The target is the putative mRNA interferase YoeB from Caballeronia.

Target sequence: MMARGVKFLMPSWSDYHQWRGSDAKIFEKLTGLINECCRSPFTGTGKPEPLKRERAWSRRIDDRNRLVYGVTDDHLVIVRCRGHYADT

Starting nanobody, numbered sequentially: QVQLVESGGGLVQAGGSLRLSCAASGFTLSNSLMAWFRRAPGKEREFVAYIGLRSGSTEYTDSVKGRFTISRDHAKNTVSLQMNSLRPEDTAVYYCAKFWPEGGKYYIYWGQGTRVTVSA

Predicted complex (target, then binder):
């Protein structure tokens, strides 16, 4: 099965790099979610759901942090991966 | 502006068929996914099917495999969902979505939905 490539928007690239250096648990969860999203962007772990205001998809990393992403035919686009936004 | 308009919903008896259409306007060339989601009464939107506009690749949620077919028509700039062997549990509002994280302000564009009711 062919997986999607990954694109980071520059703010998300910075957050990804910071997690890699500062918190092994979060980094491991984040990379697992990214790999899963490349194959299964709309179902799976981390309670995948659309965000209304931001109009993107979301998965839960932990209580305080979300993976927020878009998806194209060829790529998963990482919008951010630190913090969370209450989207009602 | 990107706009998505669904049509083709209605009332149908179990075992019947419907064909939904999604007309896209505002941008016609893209590397995007277009998808159908549905929202049953009292539930959140759930994924039904997607098609990659460049590759033609498709995926379906397990409960519709073998019964639903997603397709695209380049000439009409539409995406369709052929729904066969409909069941009461397929009753929902069906939404078309276009994923466009590279070309606009938002990463997902949603249509307004078309209602499908499947009676026993």
């Amino acid at each position: 099965m062919m997986a999607r490539g990954v694109k980071f928007l520059m703010p998300s690239w910075s957050d990804y790099h910071q997690w890699r250096g500062s918190d092994a648990k979060i980094f491991e969860k984040l990379t697992g979610l990214i790999n899963e999203c490349c194959r299964s962007p709309f179902t799976g772990t981390g309670k995948p759901e659309p965000l209304k205001r931001e109009r993107a998809w979301s998965r839960r990393i932990d209580d305080r942090n979300r993976l927020v992403y878009g998806v194209t035919d060829d790529h998963l686009v990482i919008v951010r991966c630190r913090g969370h936004y209450a989207d009602t | 502006q990107v706009q998505l308009v669904e049509s083709g919903g209605g009332l149908v008896q179990a075992g019947g068929s419907l064909r939904l259409s999604c007309a896209a306007s505002g941008f016609t060339l893209s590397n995007s996914l277009m998808a159908w989601f549905r929202r049953a009464p009292g539930k959140e939107r759930e994924f039904v099917a997607y098609i990659g506009l460049r590759s033609g690749s498709t995926e379906y949620t397990d409960s519709v495999k073998g019964r639903f077919t997603i397709s695209r028509d380049h000439a009409k700039n539409t995406v369709s969902l052929q729904m066969n062997s409909l069941r009461p549990e397929d009753t929902a509002v069906y939404y078309c979505a276009k994923f466009w994280p590279e070309g606009g302000k938002y990463y997902i564009y949603w249509g307004q939905g078309t209602r499908v009711t499947v009676s026993a």

All structures and effects on binding described here are computed predictions, not laboratory measurements.

The first candidate changes the binder's serine 32 to glycine in CDR1 and serine 55 to threonine in CDR2. Ser32 grazes target Asp73, while Ser55 hydrogen-bonds to it through both backbone and side chain. In the prediction, the pair seems to hurt binding badly. No reliable complex emerges, so neither edit can be singled out.

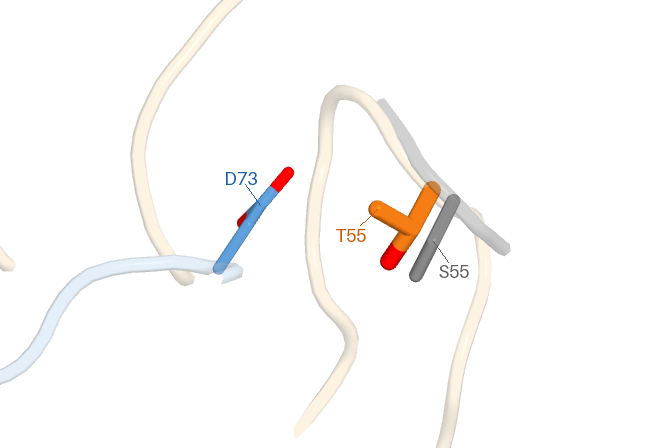
Serine 55 to threonine beside target Asp73, with the old side chain gray, the new one orange and the target blue. These views use one predicted model apiece and draw its polar contacts as dashes; the discussion ignores those that don't recur across predictions.

Next comes arginine 54 to serine in CDR2. The arginine forms a salt bridge with target Asp74 and a backbone hydrogen bond to Asp73. Predicted recognition of the target is poorer than in the starting design. The binder's placement becomes uncertain, suggesting that the charge pair helps anchor this version of the loop.

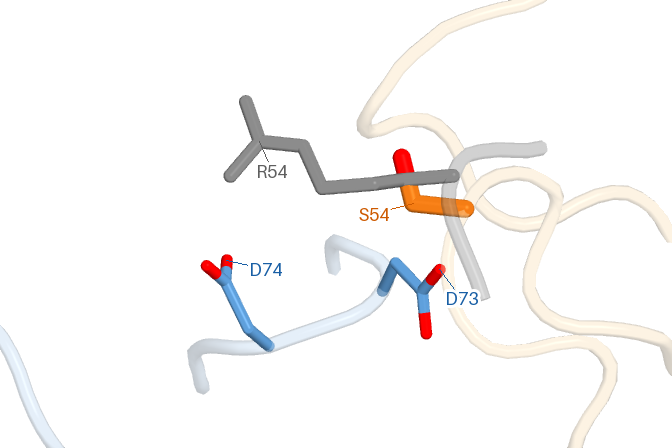
Arginine 54 to serine, with target Asp73 and Asp74.

Leucine 33 to tyrosine in CDR1 is paired with tyrosine 107 to glutamate in CDR3. Leu33 rests against target Phe42, Val71, Thr72 and Asp73; Tyr107 meets target Leu9, Arg55, Ala56 and Val79. The interface is expected to become much weaker. There is no dependable structure to inspect, but crowding at 33 and a charge among nonpolar groups at 107 are both plausible causes.

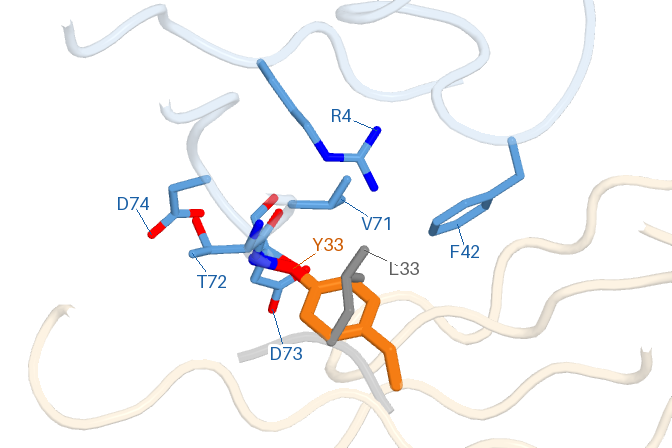
Leucine 33 to tyrosine, with target Phe42, Val71, Thr72 and Asp73.

Leucine 33 to arginine alters the same contact around target Phe42 and Val71, this time alone. It is likely a major setback. The binder finds no convincing position, probably because a long, charged side chain suits this nonpolar patch poorly.

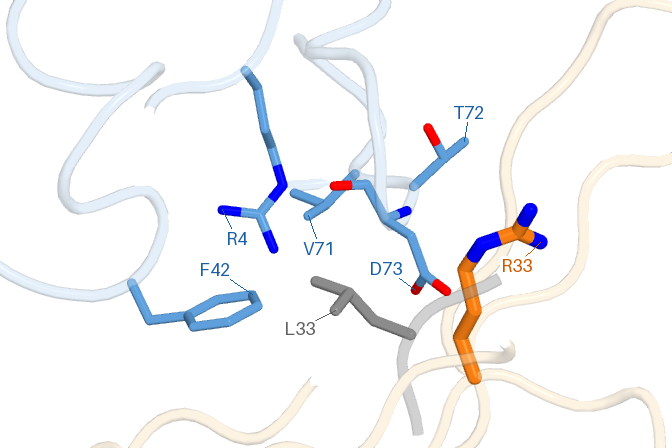
Leucine 33 to arginine, with target Arg4, Phe42 and Val71.

Two CDR3 edits follow: proline 101 to leucine and isoleucine 108 to glutamine. Pro101 touches target Val71, Thr72 and Val77, while Ile108 lies along the target strand from Arg55 to Trp57. Together they seem to help predicted binding greatly, and both are carried forward. Leu101 contacts target Lys7 and Val77, Gln108 stays against target Arg55 and Ala56, and the binder's Tyr106 gains a hydrogen bond to the backbone of target Val71. Removing the rigid proline may let the loop settle differently, though the credit cannot be divided.

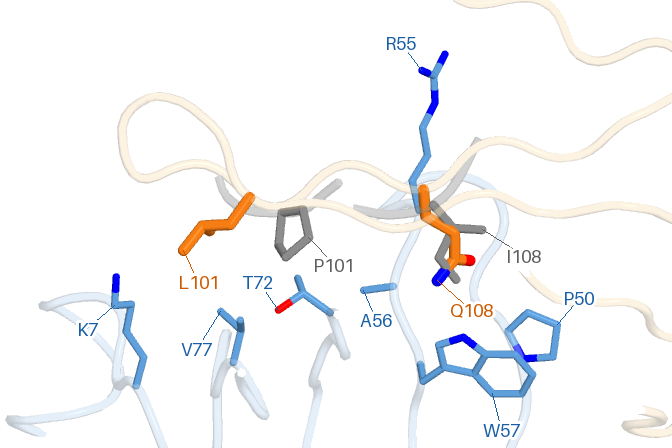
Proline 101 to leucine and isoleucine 108 to glutamine, with target Lys7, Arg55, Trp57 and Val77.

Tyrosine 50 to arginine replaces a CDR2 residue that hydrogen-bonds to target Arg4 and leans on Pro41 and Phe42. Computed recognition improves over the best design so far, and the edit is kept. Arg50 sits near target Arg4, a normally repulsive pairing that does not explain the gain. A new hydrogen bond from binder Gln108 to target Trp57 may contribute.

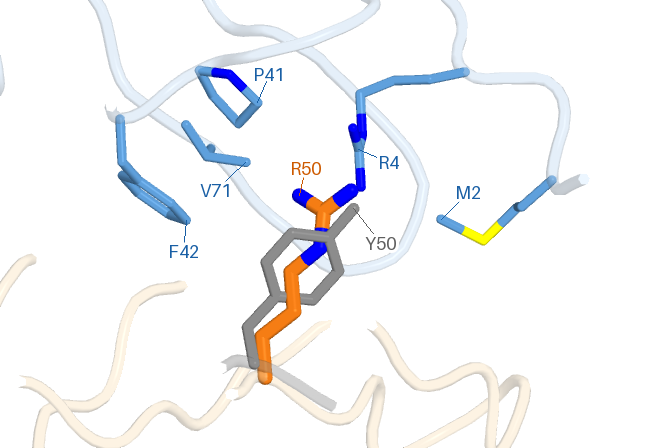
Tyrosine 50 to arginine, with target Arg4, Pro41 and Phe42.

Serine 57 to asparagine edits a CDR2 position that just brushes target Met2. The modelled interface becomes neither stronger nor weaker, so serine stays. Asn57 only skims target Met1, consistent with a peripheral position.

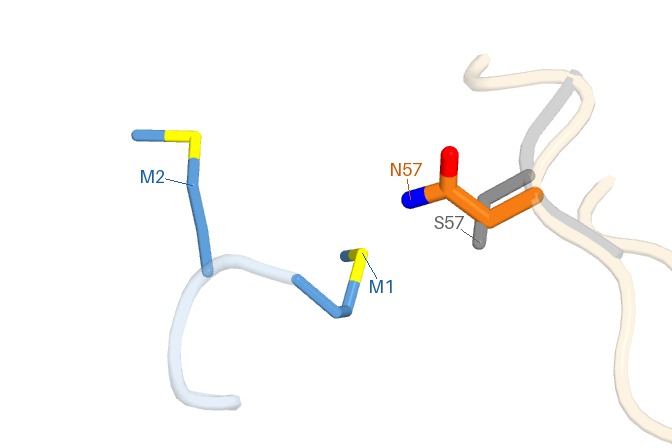
Serine 57 to asparagine, with target Met1 and Met2.

Arginine 54 to serine now appears with lysine 105 to arginine in CDR3. Arg54 still bonds to target Asp73 and Asp74, whereas Lys105 has no lasting contact. The candidate is likely a wash and is not adopted. Neither new residue engages the target steadily, but binder Ser57 gains a hydrogen bond to target Asp73. The salt bridge may matter less with the edits already retained.

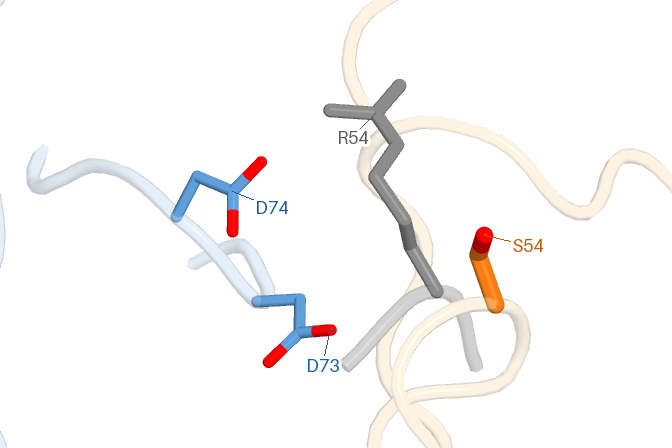
Arginine 54 to serine, with target Asp73 and Asp74.

Serine 32 to glutamate places an acid where the binder lightly touches target Asp73. It seems not to matter for predicted binding and is set aside. Glu32 remains marginal, and binder Arg54 loses its bonds to target Asp73 and Asp74, again suggesting that these are now dispensable.

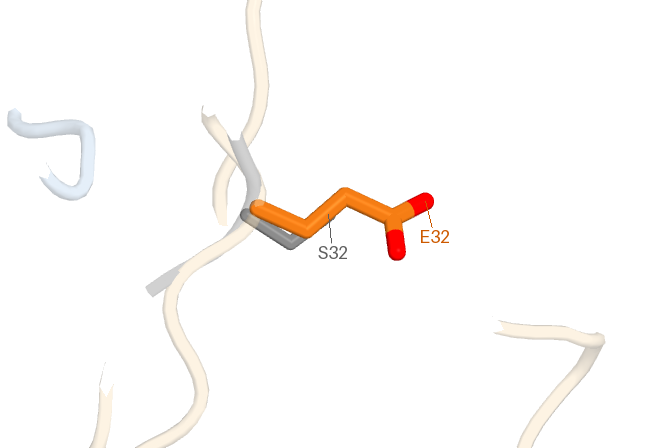
Serine 32 to glutamate, with no target residue close enough to draw.

Glycine 52 to tyrosine adds a ring to CDR2 at a point of slight contact with target Asp73. Predicted recognition is far poorer than in the best design so far. No trustworthy complex results; the loop may lack room for the ring or need glycine's backbone freedom.

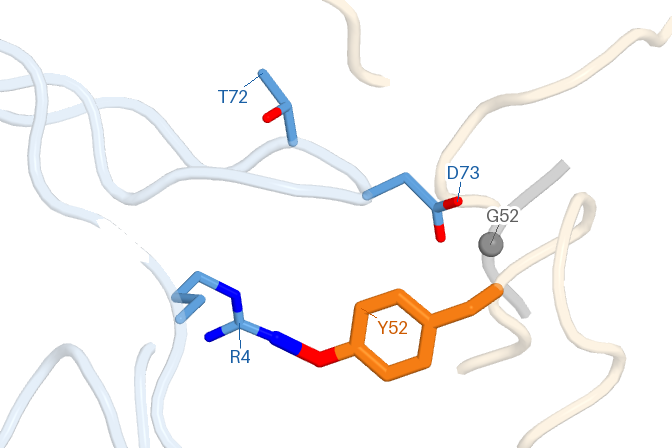
Glycine 52 to tyrosine, with target Arg4, Thr72 and Asp73.

Tyrosine 106 to leucine replaces a CDR3 ring that contacts target Ala56 and Gly70 through Thr72, with a hydrogen bond to the Val71 backbone. The interface is expected to be about as strong as before, and tyrosine is retained. Leu106 meets target Gly70 and Val77. Binder Leu101 loses its contacts while Arg50 gains some with target Arg39, Pro41 and Phe42, so the changes may cancel.

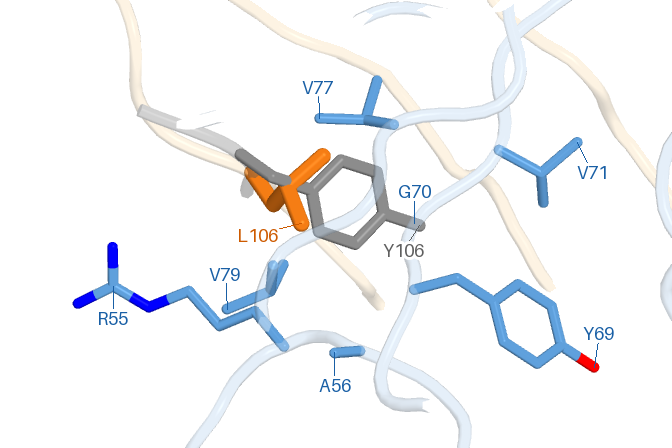
Tyrosine 106 to leucine, with target Ala56, Gly70, Val71 and Val77.

The next candidate combines leucine 53 to glutamate in CDR2 with leucine 101 to valine and tyrosine 109 to tryptophan in CDR3. Leu53 bonds through its backbone to target Asp73, Leu101 touches target Lys7 and Val77, and Tyr109 lies against target Arg55. This is likely a large step back. Trp109 keeps its partner, but Glu53 loses the backbone bond, Val101 no longer reaches target Lys7, and binder Gln108 loses its bond to target Trp57. Repulsion between acids or the shorter side chain at 101 could be responsible.

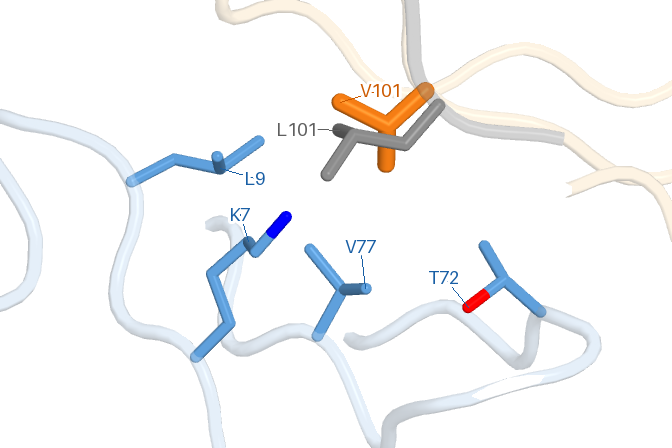
Leucine 101 to valine, with target Lys7 and Val77.

Serine 30 to asparagine, leucine 53 to tryptophan and phenylalanine 99 to methionine alter one residue in each CDR. Ser30 grazes target Asp73, the Leu53 backbone bonds to it, and Phe99 sits against target Phe42 and Trp57. The set seems to help binding in the prediction, and all three are carried forward. Asn30 and Trp53 only brush target Asp73, Met99 contacts target Phe42 and Val71, and binder Gln108 now also rests on target Trp57. Flexible methionine may fit this nonpolar surface better, but its effect is not isolated.

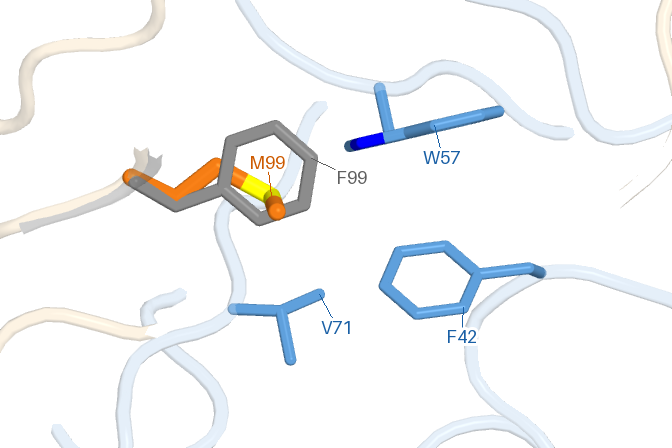
Phenylalanine 99 to methionine, with target Phe42, Trp57 and Val71.

Serine 32 to alanine comes with methionine 99 to phenylalanine and glutamine 108 to serine. Ser32 borders target Asp73, Met99 touches target Phe42 and Val71, and Gln108 spans target Arg55 to Trp57. Modelled recognition falls far below that of the best design so far. Ala32 stays peripheral, Phe99 reaches only target Phe42, and Ser108 only target Arg55. Binder Tyr106, Tyr109 and Trp110 also lose contacts, suggesting a loosening around CDR3.

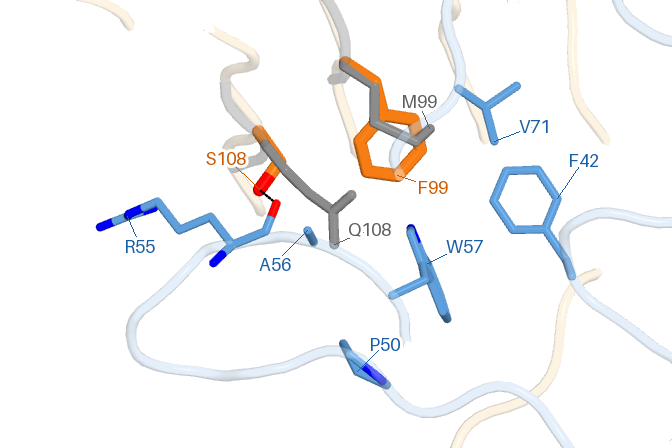
Glutamine 108 to serine and methionine 99 to phenylalanine, with target Phe42, Arg55, Trp57 and Val71.

Glycine 52 to isoleucine introduces a branched side chain where glycine scarcely meets target Asp73. The interface is predicted to weaken sharply. Ile52 presses against that aspartate, while binder Asn31 loses its backbone bond to it and Leu33 parts from target Phe42 and Val71. The added bulk probably displaces CDR1.

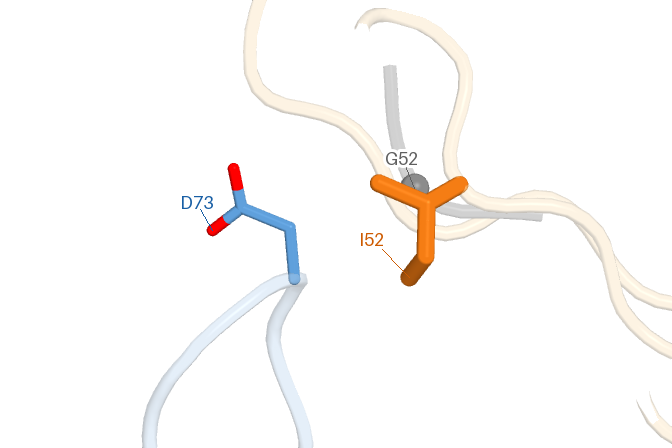
Glycine 52 to isoleucine, with target Asp73.

Methionine 99 to valine is paired with tyrosine 106 to phenylalanine. Met99 lies on target Phe42 and Val71, and Tyr106 bonds to the target's Val71 backbone while covering neighbours including Ala56 and Val79. The pair is likely a severe setback. The complex cannot be placed reliably. Since leucine was tolerated at 106 in an earlier design, the missing hydroxyl may be less to blame than the short, branched valine.

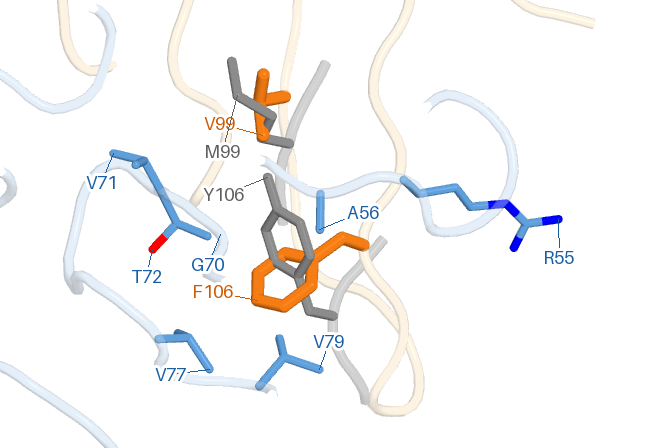
Methionine 99 to valine and tyrosine 106 to phenylalanine, with target Ala56, Gly70, Val71 and Val79.

Glutamine 108 to serine, made alone, shortens the residue that lies along target Arg55 and Ala56 and hydrogen-bonds to Trp57. It seems to hurt computed binding greatly. Ser108 holds only target Arg55, and binder Met99, Tyr106 and Trp110 lose target Val71, Val79 and Pro50, respectively. Serine appears too short to span the strand, which could also account for the earlier triple edit containing it.

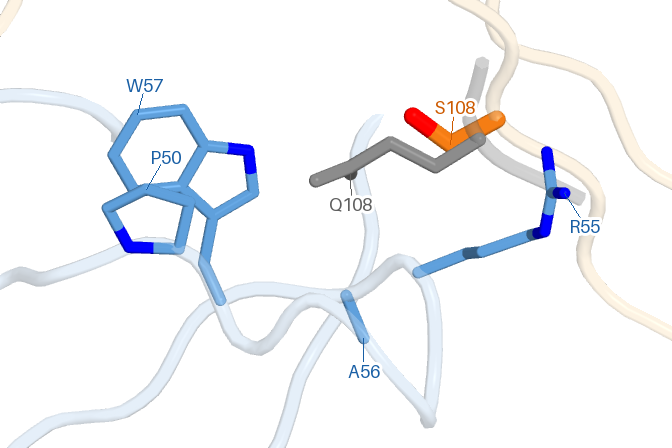
Glutamine 108 to serine, with target Pro50, Arg55, Ala56 and Trp57.

Glycine 52 to arginine accompanies tyrosine 106 to isoleucine. Gly52 adjoins target Asp73, and Tyr106 covers the target strand around Val71. Predicted recognition is much poorer than in the best design so far. No clear binding arrangement emerges. The other large residues tried at 52 make arginine the likelier cause, although isoleucine may contribute.

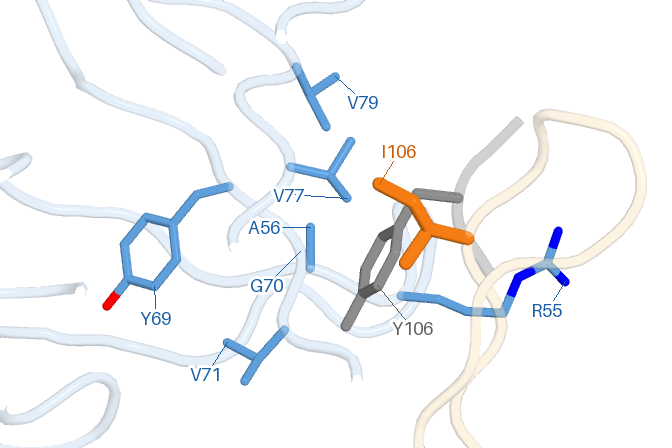
Tyrosine 106 to isoleucine, with target Ala56, Gly70, Val71 and Val79.

The best design overall is predicted to bind far better than the start. It carries serine 30 to asparagine, tyrosine 50 to arginine, leucine 53 to tryptophan, phenylalanine 99 to methionine, proline 101 to leucine and isoleucine 108 to glutamine.

Final sequence: QVQLVESGGGLVQAGGSLRLSCAASGFTLNNSLMAWFRRAPGKEREFVARIGWRSGSTEYTDSVKGRFTISRDHAKNTVSLQMNSLRPEDTAVYYCAKMWLEGGKYYQYWGQGTRVTVSA

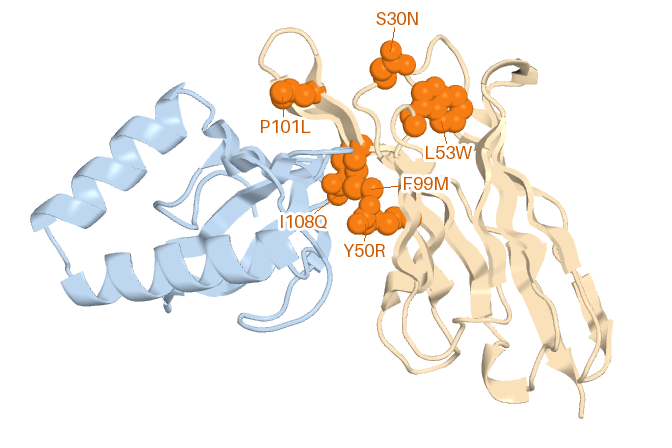
The final complex, with the target pale blue, the binder pale orange and side chains that differ from the start as orange spheres.

The predictions favor a binder that covers the target's Phe42, Trp57 and Val71 with nonpolar side chains, here Leu33, Met99 and the framework's Phe37, Phe47 and Trp110. Along the target's strands, they favor a long polar glutamine at 108, leucine at 101 (tested only alongside other edits) and a sizeable residue at 106, where tyrosine and leucine fare alike. Target Asp73 takes hydrogen bonds from binder Asn31, Arg54 and Ser55, with glycine at 52 apparently leaving the necessary room. Arginine is preferred to tyrosine at 50 for unclear reasons, while binder positions 32 and 57 tolerate the single edits tried. The predictions argue against bulk at 52, arginine at 33 and shortening 108 to serine.